# An antibody Fv on ribosomal protein uL30: a study of the interface

The target is large ribosomal subunit protein uL30, from Chloroflexota.

Target sequence: MKLLQRLKKTRRLRMMMMARLKIRWDRSQIGYPEDQRRTIRALGLRRLHQTIERDDSPTIRGMLHKVRHLISVEILEGGTK

Starting design, an Fv with each chain numbered sequentially: VH: QVQLLESGAVLARPGTSVKISCKASGFTRRNLIIHWVKQRPGQGLEWIGGNYLVENESMYDPKFQGRVTITADTSTSTVFMELSSLRSEDTAVYYCARQLSLIFYYWGQGTLVTVSS VL: DIQMTQSPSSLSASVGDRVTITCKASQDIEERLSWYQQKPEKAPKSLIYYAVFSVDGVPSRFSGSGSGTDYTLTISSLQPEDFATYYCLQLEGLPLTFGGGTKVEIK

Modelled complex:
Amino acid sequence: MKLLQRLKKTRRLRMMMMARLKIRWDRSQIGYPEDQRRTIRALGLRRLHQTIERDDSPTIRGMLHKVRHLISVEILEGGTK
Amino acid sequence: QVQLLESGAVLARPGTSVKISCKASGFTRRNLIIHWVKQRPGQGLEWIGGNYLVENESMYDPKFQGRVTITADTSTSTVFMELSSLRSEDTAVYYCARQLSLIFYYWGQGTLVTVSS
Amino acid sequence: DIQMTQSPSSLSASVGDRVTITCKASQDIEERLSWYQQKPEKAPKSLIYYAVFSVDGVPSRFSGSGSGTDYTLTISSLQPEDFATYYCLQLEGLPLTFGGGTKVEIK
């Protein structure tokens, strides 16, 4: 039971790590809760309209979900240069 | 251009085998995950299995295990699906799809396999 | 295996209507769900992934929601080009499984 669940999770993580995300900060955080402002900073976004790249992961997706109305996300085909 | 190009339509008799291909081109990364999806006429989508191209490691739905073999030629970025002991229920369109993150982002055009007596 | 129960199996709606399609998983899939649109004799087109994120170029009238076992695709104002069959796919566990599909017909 536990071993099988662990094997399934390992395969899922491998699939996630095969993708890279391009994240752009589109809309100001002004007027939004502090939790969302902290999430923007934790992603590494420092300036409005800044673009960053991150490896796809459950942790990153949770952060992006929280601020999805402020950002745009593009899945990169080949990853970074 | 990023694309998945599948091999042409196949007519086959029951009890024989068919092998179809999916060539990936225009991708900048070699670590691809390619899936095969079955769709019978007028029916829904059904996952058959997939292949981690670089490792040439395959995974299958147990329903198809034993009759389906998915392989890859990493030098040509081509994935193959071979289906043996063909039955009339195997008449379907077979799609290949490239997974990115948690989505089948790119799809081939589909290969019609017709099994007739 | 994780079963995906998609409803309704079909619906008819008018241009401008709000359309809601649901997928229910037999266990928690942790938002690892994608949505696809398929028109007759065409390959599926990806719409939504990770339950809520839109694929680039997808019209804003398409949105995804849900968590745990219950997921929803919403078309906020149905357009004539939205006549199609829609599928969900869970990517939490192997084997990967599609919902049964929802055929959307325009009145």

Both the structures and the verdicts on binding here are computed; nothing has been measured.

## The target's E77 and its R61–I75 patch

The first mutant carries VH R98S and VL Y49R. R98, in CDR-H3, forms a salt bridge with the target's E77. Y49, a framework residue, hydrogen-bonds to R61 and packs on R61 and I75. The mutant is expected to be a far weaker binder, and the starting design stands. The model no longer places the complex reliably, so there are no new contacts to read. The likely reason is charge: S98 cannot pair with E77, and R49 brings a positive charge towards R61.

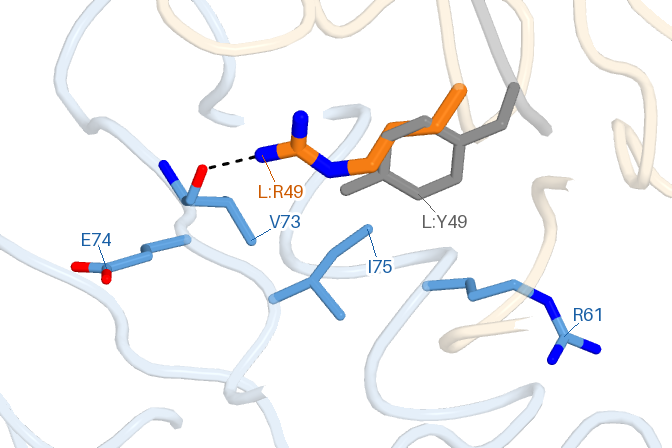
VL Y49R near target residues R61, V73, E74 and I75, with the old side chain in gray, the new one in orange and the target in blue. In every panel, a dashed line is a polar contact in that particular model; only those that persist from model to model count as bonds in the text.

The next mutant combines VH Y52I with VL E31L and Y49N. Y52, in CDR-H2, packs on the target's M15; E31, in CDR-L1, has no lasting contact; Y49 is the tyrosine just described. Predicted binding is stronger, and all three mutations are carried forward. L31 now packs on H65 and N49 keeps the contact with I75, while I52 makes no steady contact of its own. The new apolar contact at H65 may help, but the three mutations are not separated.

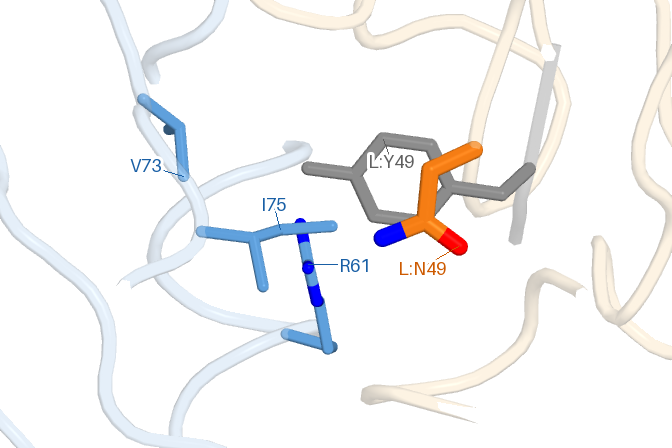
VL Y49N beside target residues R61, V73 and I75.

## CDR-H1 at the target's C-terminal end and methionines

VH R29E and VL D56Y come next. R29, in CDR-H1, packs on the target's G78. D56, in CDR-L2, packs on E74 despite the like charge. By the computed score this mutant is far inferior, and the best design so far is unchanged. Again the model gives no dependable pose. E29 would put a negative charge close to E77, a plausible source of repulsion, but the share owed to D56Y is unknown.

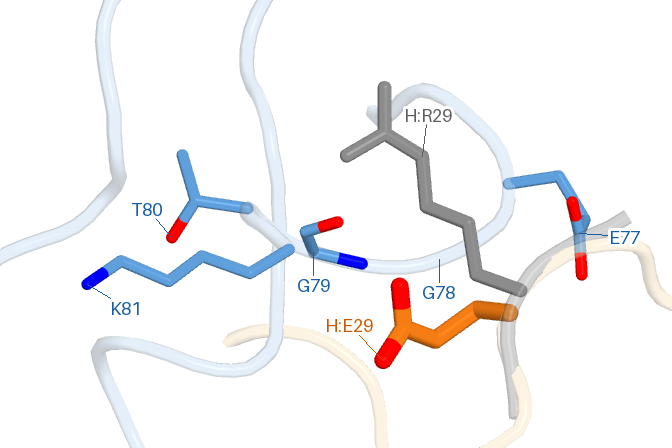
VH R29E, laid onto the earlier design's pose, near target residues E77, G78, G79, T80 and K81.

The following mutant pairs VH I33L with Q99E. I33, in CDR-H1, packs on the target's M15 and M18; Q99, in CDR-H3, makes only slight contact with M15. The pair ranks higher in the predictions and becomes the best design so far. L33 packs on M17, which E99 just grazes. Elsewhere in VH, I52 now packs on L13 and L100 on A19, while the S101 side chain trades a hydrogen bond to R61 for one to the backbone of A19. The extra apolar packing is a reasonable explanation, though neither mutation can be credited alone.

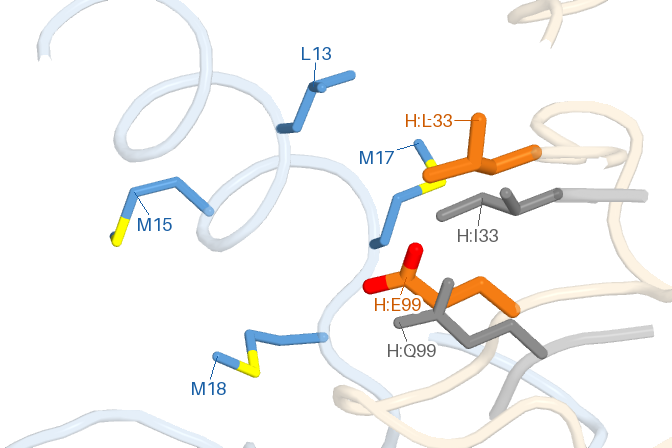
VH I33L and Q99E near target residues L13, M15, M17 and M18.

## CDR-L3 along the target's basic helix

Two neighbours in CDR-L3 change together: VL G93D and L94P. G93 has a marginal contact with the target's T10, and L94 equally marginal ones with R6 and T10. Predicted binding is about the same, so the best design so far keeps G93 and L94. D93 gains a salt bridge with R11, a natural match of opposite charges, while P94 only brushes R14. The new salt bridge brings no visible gain in the ranking, and the contacts do not say why.

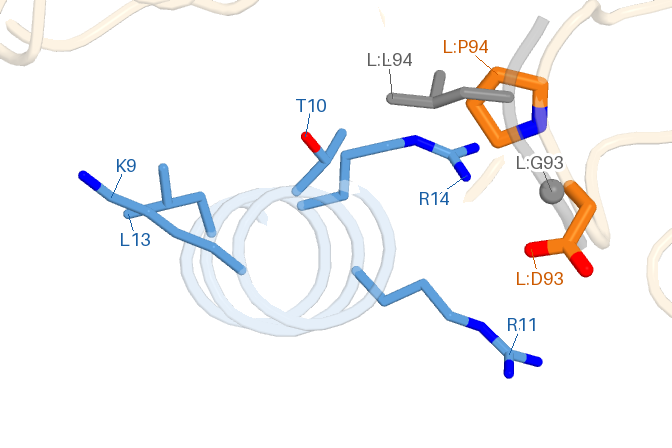
VL G93D and L94P near target residues K9, T10, R11, L13 and R14.

Another mutant joins VL R32L, N49Y and L91G. R32, in CDR-L1, packs on the target's R14 even though both are positive. N49 hydrogen-bonds to R61 and packs on I75. L91, in CDR-L3, touches T10 and R14 lightly. This mutant is expected to be a weaker binder and is set aside. L32 has only a slight contact with R61; Y49 still packs on I75 but hydrogen-bonds to the backbone of V73 instead of to R61; G91 forms a backbone hydrogen bond to R14. VH E57 also gains packing on K9. With contacts both won and lost, the cause stays open.

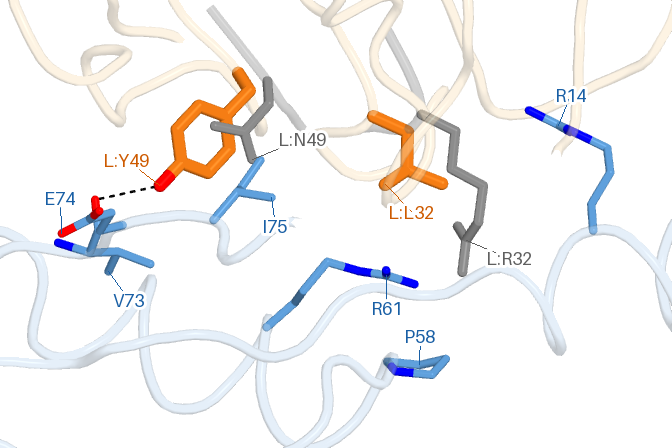
VL R32L and N49Y near target residues R14, P58, R61, V73, E74 and I75.

VL R32L and N49Y appear again, this time with L94P. The old contacts are the same: R32 on R14, N49 on R61 and I75, and L94 lightly on R6 and T10. This mutant, too, ranks lower by prediction, and the best design so far remains. P94 now packs on L7, but L32 has no steady contact and Y49 keeps only its packing on I75. Losing the polar contact with R61 may contribute, although R32L changes at the same time.

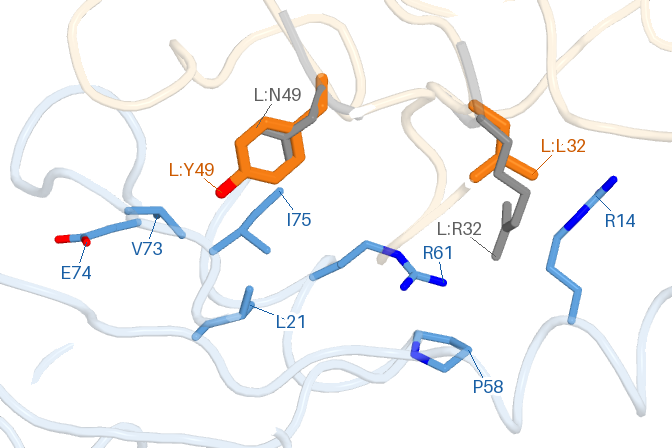
VL R32L and N49Y near target residues R14, L21, P58, R61, V73, E74 and I75.

The next mutant has VH R29S with VL L91G and L94P. The R29 side chain now hydrogen-bonds to the backbone of the target's M18 and packs on G79; L91 and L94 have the slight contacts already described. The score makes this mutant superior, and its three mutations join the best design so far. The backbone of S29 hydrogen-bonds to E77, that of G91 to R14, and P94 packs on L7 and R11. In VH, I52 gains packing on M17, E57 a salt bridge with R6, and R98 packing on E77, while L33 loses M17 and L100 loses A19. The firmer CDR-L3 contacts fit the result, but no single mutation is isolated.

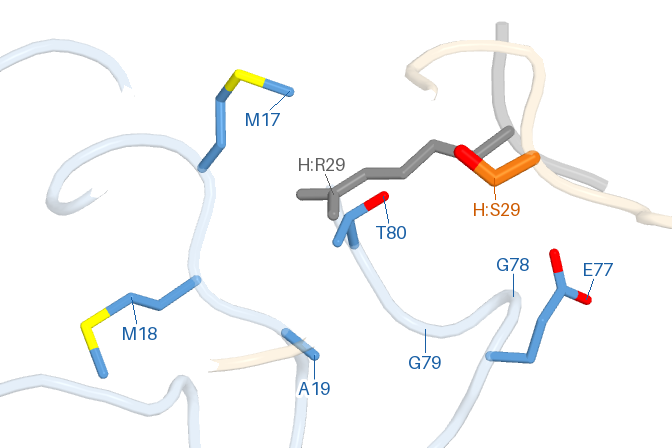
VH R29S near target residues M17, M18, A19, E77, G78, G79 and T80.

## From the L13–M17 face to CDR-L3

Here VH I52S and E99Q combine with VL L31R. I52 packs on the target's L13 and M17, E99 forms a salt bridge with R14, and L31 packs on H65. The mutant is predicted to bind far more weakly and is not kept. The complex cannot be placed with confidence. A likely reason is that the mutations swap an apolar side chain and a negative charge for neutral polar groups, and add a positive charge against a strongly basic target.

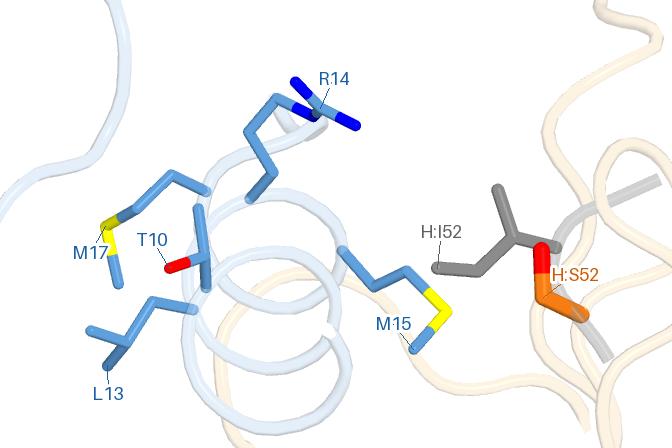
VH I52S near target residues T10, L13, R14, M15 and M17.

VH Y106H and VL P94G follow. Y106, in CDR-H3, packs on the target's E77; P94 packs on L7 and R11. Predicted binding is weaker, and the best design so far stays in place. H106 still packs on E77, but G94 barely reaches L7. The backbones of VH T28 and S29 lose their hydrogen bonds to E77, and E57 its salt bridge with R6, despite new packing by T28 on G79, L33 on M17 and L100 on A19. Glycine has no side chain with which to replace the proline's packing, which may be part of the loss.

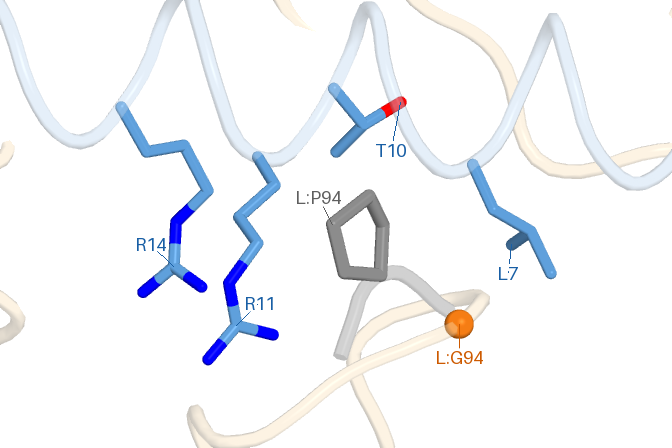
VL P94G near target residues L7, T10, R11 and R14.

## VL framework, CDR-L1 and CDR-L2

This mutant has VH S29N and VL N49Y. The backbone of S29 hydrogen-bonds to the target's E77; N49 hydrogen-bonds to R61 and packs on I75. It ranks far lower in the predictions, leaving the best design so far as it was. The N29 side chain hydrogen-bonds to the backbone of G78 and packs there, and Y49 hydrogen-bonds to D56 while still packing on I75. VH L100 gains A19, but M59 loses R14, R98 loses E77, and VL R32 leaves M15 and comes close to the like-charged R61. These exchanges do not clearly account for so large a drop.

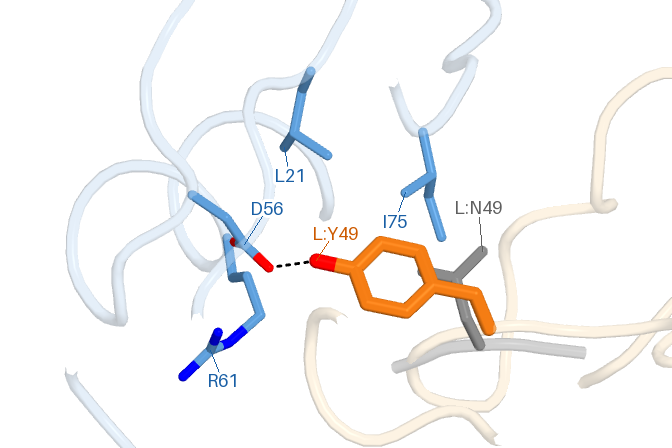
VL N49Y near target residues L21, D56, R61 and I75.

Three more VL mutations arrive together: L31F, F53I and P95I. L31 packs on the target's H65; F53, in CDR-L2, packs on L64, R68, I71 and V73; P95, in CDR-L3, packs on L7. The mutant is far inferior by the computed score and goes no further. F31 still packs on H65, but I53 keeps only L64 and V73, and I95 has no steady contact. In VH, L33 gains M17, L100 gains A19 and the S101 backbone bonds to that of M17, while S29 and R98 lose their contacts with E77; VL R32 also loses M15. Isoleucine is smaller than phenylalanine and not aromatic, so it probably fills the CDR-L2 contact less well.

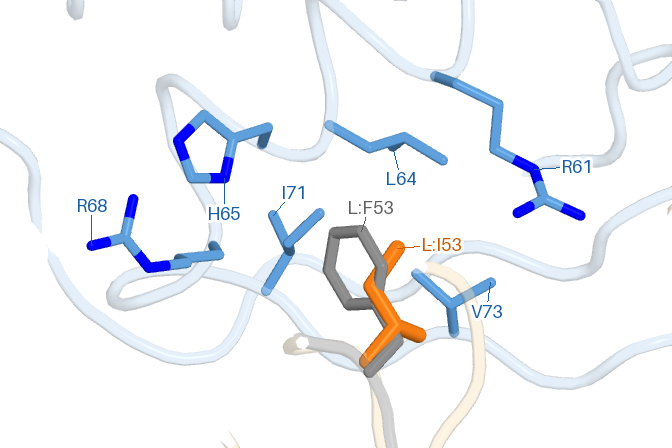
VL F53I near target residues R61, L64, H65, R68, I71 and V73.

## CDR-H2 over the target's L13 and M17

Both mutations of the next mutant, VH I52P and S58L, lie in CDR-H2. I52 packs on L13 and M17, and S58 lightly touches R6 and T10. The mutant is expected to be a weaker binder, so I52 and S58 remain. The whole pose shifts. P52 loses steady contact, and the L58 backbone hydrogen-bonds to K8. E57 exchanges its salt bridge with R6 for one with R11, on which it also packs, and E99 pairs with R12, but L33 loses R14 and E55 loses L13. The lost apolar contact at position 52 is a probable factor.

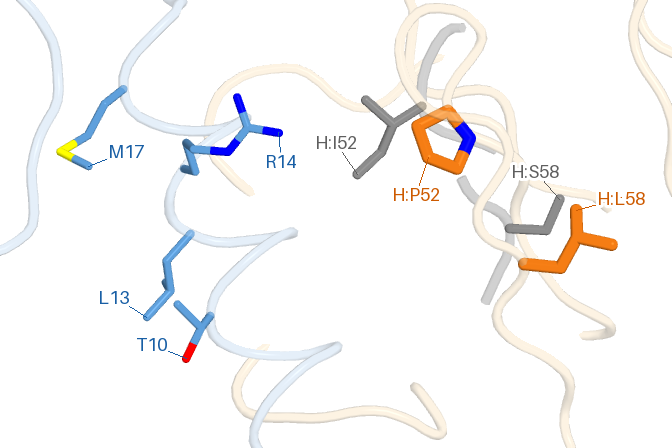
VH I52P and S58L near target residues T10, L13, R14 and M17.

VH E55F and I103L make up the following mutant. E55, in CDR-H2, packs on the target's L13; I103, in CDR-H3, has a slight contact with I75. Predicted binding is stronger, and both mutations are carried forward. F55 packs on L13 and M17, and L103 packs on I75. V54 also gains M17, L100 gains A19 and Y105 gains I75. A large apolar ring suits L13 and M17 better than a charged side chain, a likely reason, though L103 may share the credit.

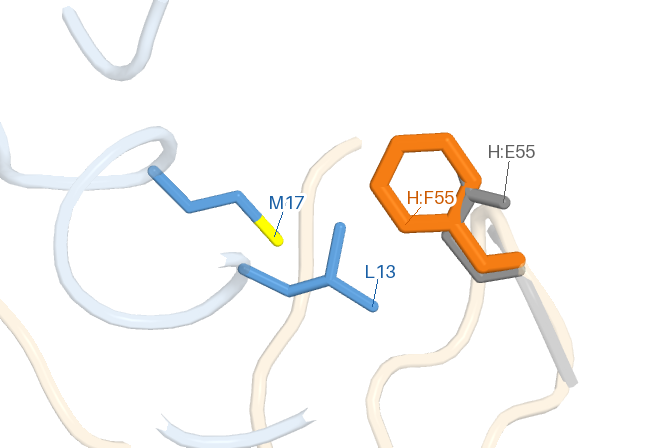
VH E55F near target residues L13 and M17.

In the next mutant, VH I52N is joined by VL P94L. I52 packs on the target's L13 and M17, and P94 on L7, T10 and R11. The predicted ranking falls a long way, and the best design so far holds. N52 only skims L13 and M17, and L94 keeps T10 alone. VH L33 gains M17, F55 gains M16 and the S101 backbone bonds to that of M17, but R98 loses E77, L102 loses M15 and VL R32 loses M15. Polar asparagine is probably a poor partner for the apolar pair; the part played by P94L is not separated.

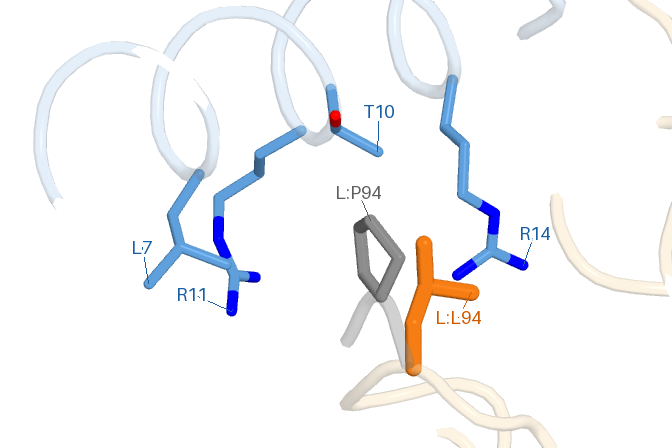
VL P94L near target residues L7, T10, R11 and R14.

## Polar contacts at the target's D56 and R11

This mutant combines VH S101G with VL R32L and E92S. The S101 side chain hydrogen-bonds to the target's D56 and to the backbone of A19. R32 packs on M15, close to the like-charged R11. E92, in CDR-L3, holds R11 by a salt bridge and a backbone hydrogen bond. The mutant is expected to be a far weaker binder and is dropped. G101 only grazes A19, L32 packs on R61, and S92 keeps just the backbone bond. VL Y50 gains a hydrogen bond to D56, but VH T28 and R98 lose contacts with E77, and N49 loses R61. The loss of side chains that can hydrogen-bond or pair with charge is a likely reason.

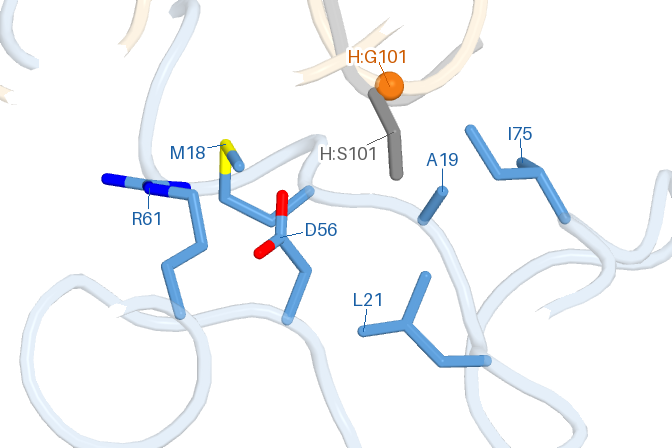
VH S101G near target residues M18, A19, L21, D56, R61 and I75.

## The final complex

The overall best is therefore the mutant that added VH E55F and I103L. It also carries VH R29S, I33L, Y52I and Q99E, and VL E31L, Y49N, L91G and L94P. It is predicted to bind far more strongly than the starting design.

Final design: VH: QVQLLESGAVLARPGTSVKISCKASGFTSRNLLIHWVKQRPGQGLEWIGGNILVFNESMYDPKFQGRVTITADTSTSTVFMELSSLRSEDTAVYYCARELSLLFYYWGQGTLVTVSS VL: DIQMTQSPSSLSASVGDRVTITCKASQDIELRLSWYQQKPEKAPKSLINYAVFSVDGVPSRFSGSGSGTDYTLTISSLQPEDFATYYCLQGEGPPLTFGGGTKVEIK

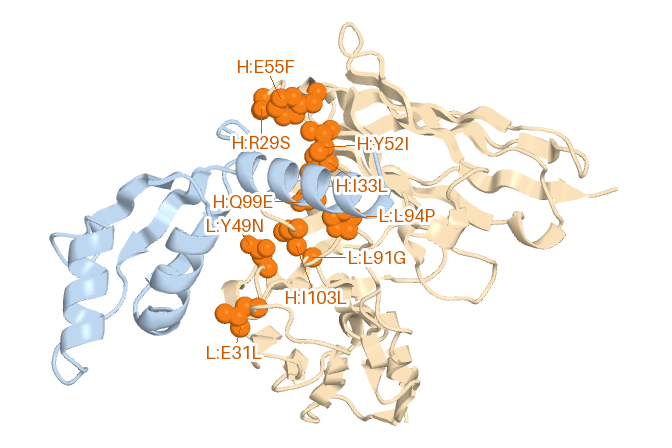
The whole final complex, with the target in pale blue, the binder in pale orange and the side chains that differ from the start as orange spheres.

## What this target wants from a binder

These lessons describe what the predictions favor, and most rest on mutations made in company.

The centre wants apolar side chains. VH I52 and F55 cover L13 and M17, and L103 packs on I75. At position 52, serine, asparagine and proline all rank lower than isoleucine, each time beside another mutation. In VL, F53 fills the patch around L64 and V73, and L31 sits on H65; arginine or phenylalanine at 31 appears only in far weaker mutants.

The basic helix wants negative charge. VH E99 pairs with R14, E57 with K9 and VL E92 with R11. Yet an added salt bridge is no guarantee, as VL G93D shows.

E77 wants the opposite: VH R98 pairs with it, and the one mutant lacking R98 falls far behind. Close by, serine at VH 29 is favored over glutamate and asparagine, while VH S101 supplies hydrogen bonds to D56 and A19.

Some positions need more caution. VL N49 is in the best design, and all three mutants that restore tyrosine rank lower, but never with that change alone. VL R32 sits near like charge, yet every mutant with leucine there also ranks lower. VL P94 packs well in the final design, and glycine or leucine there does worse in company, but proline's own arrival gave mixed results.

What to avoid, then, is polar groups over L13 and M17, new positive charge facing the basic helix or R61, negative charge beside E77, and the loss of side chains that already hold a charged partner.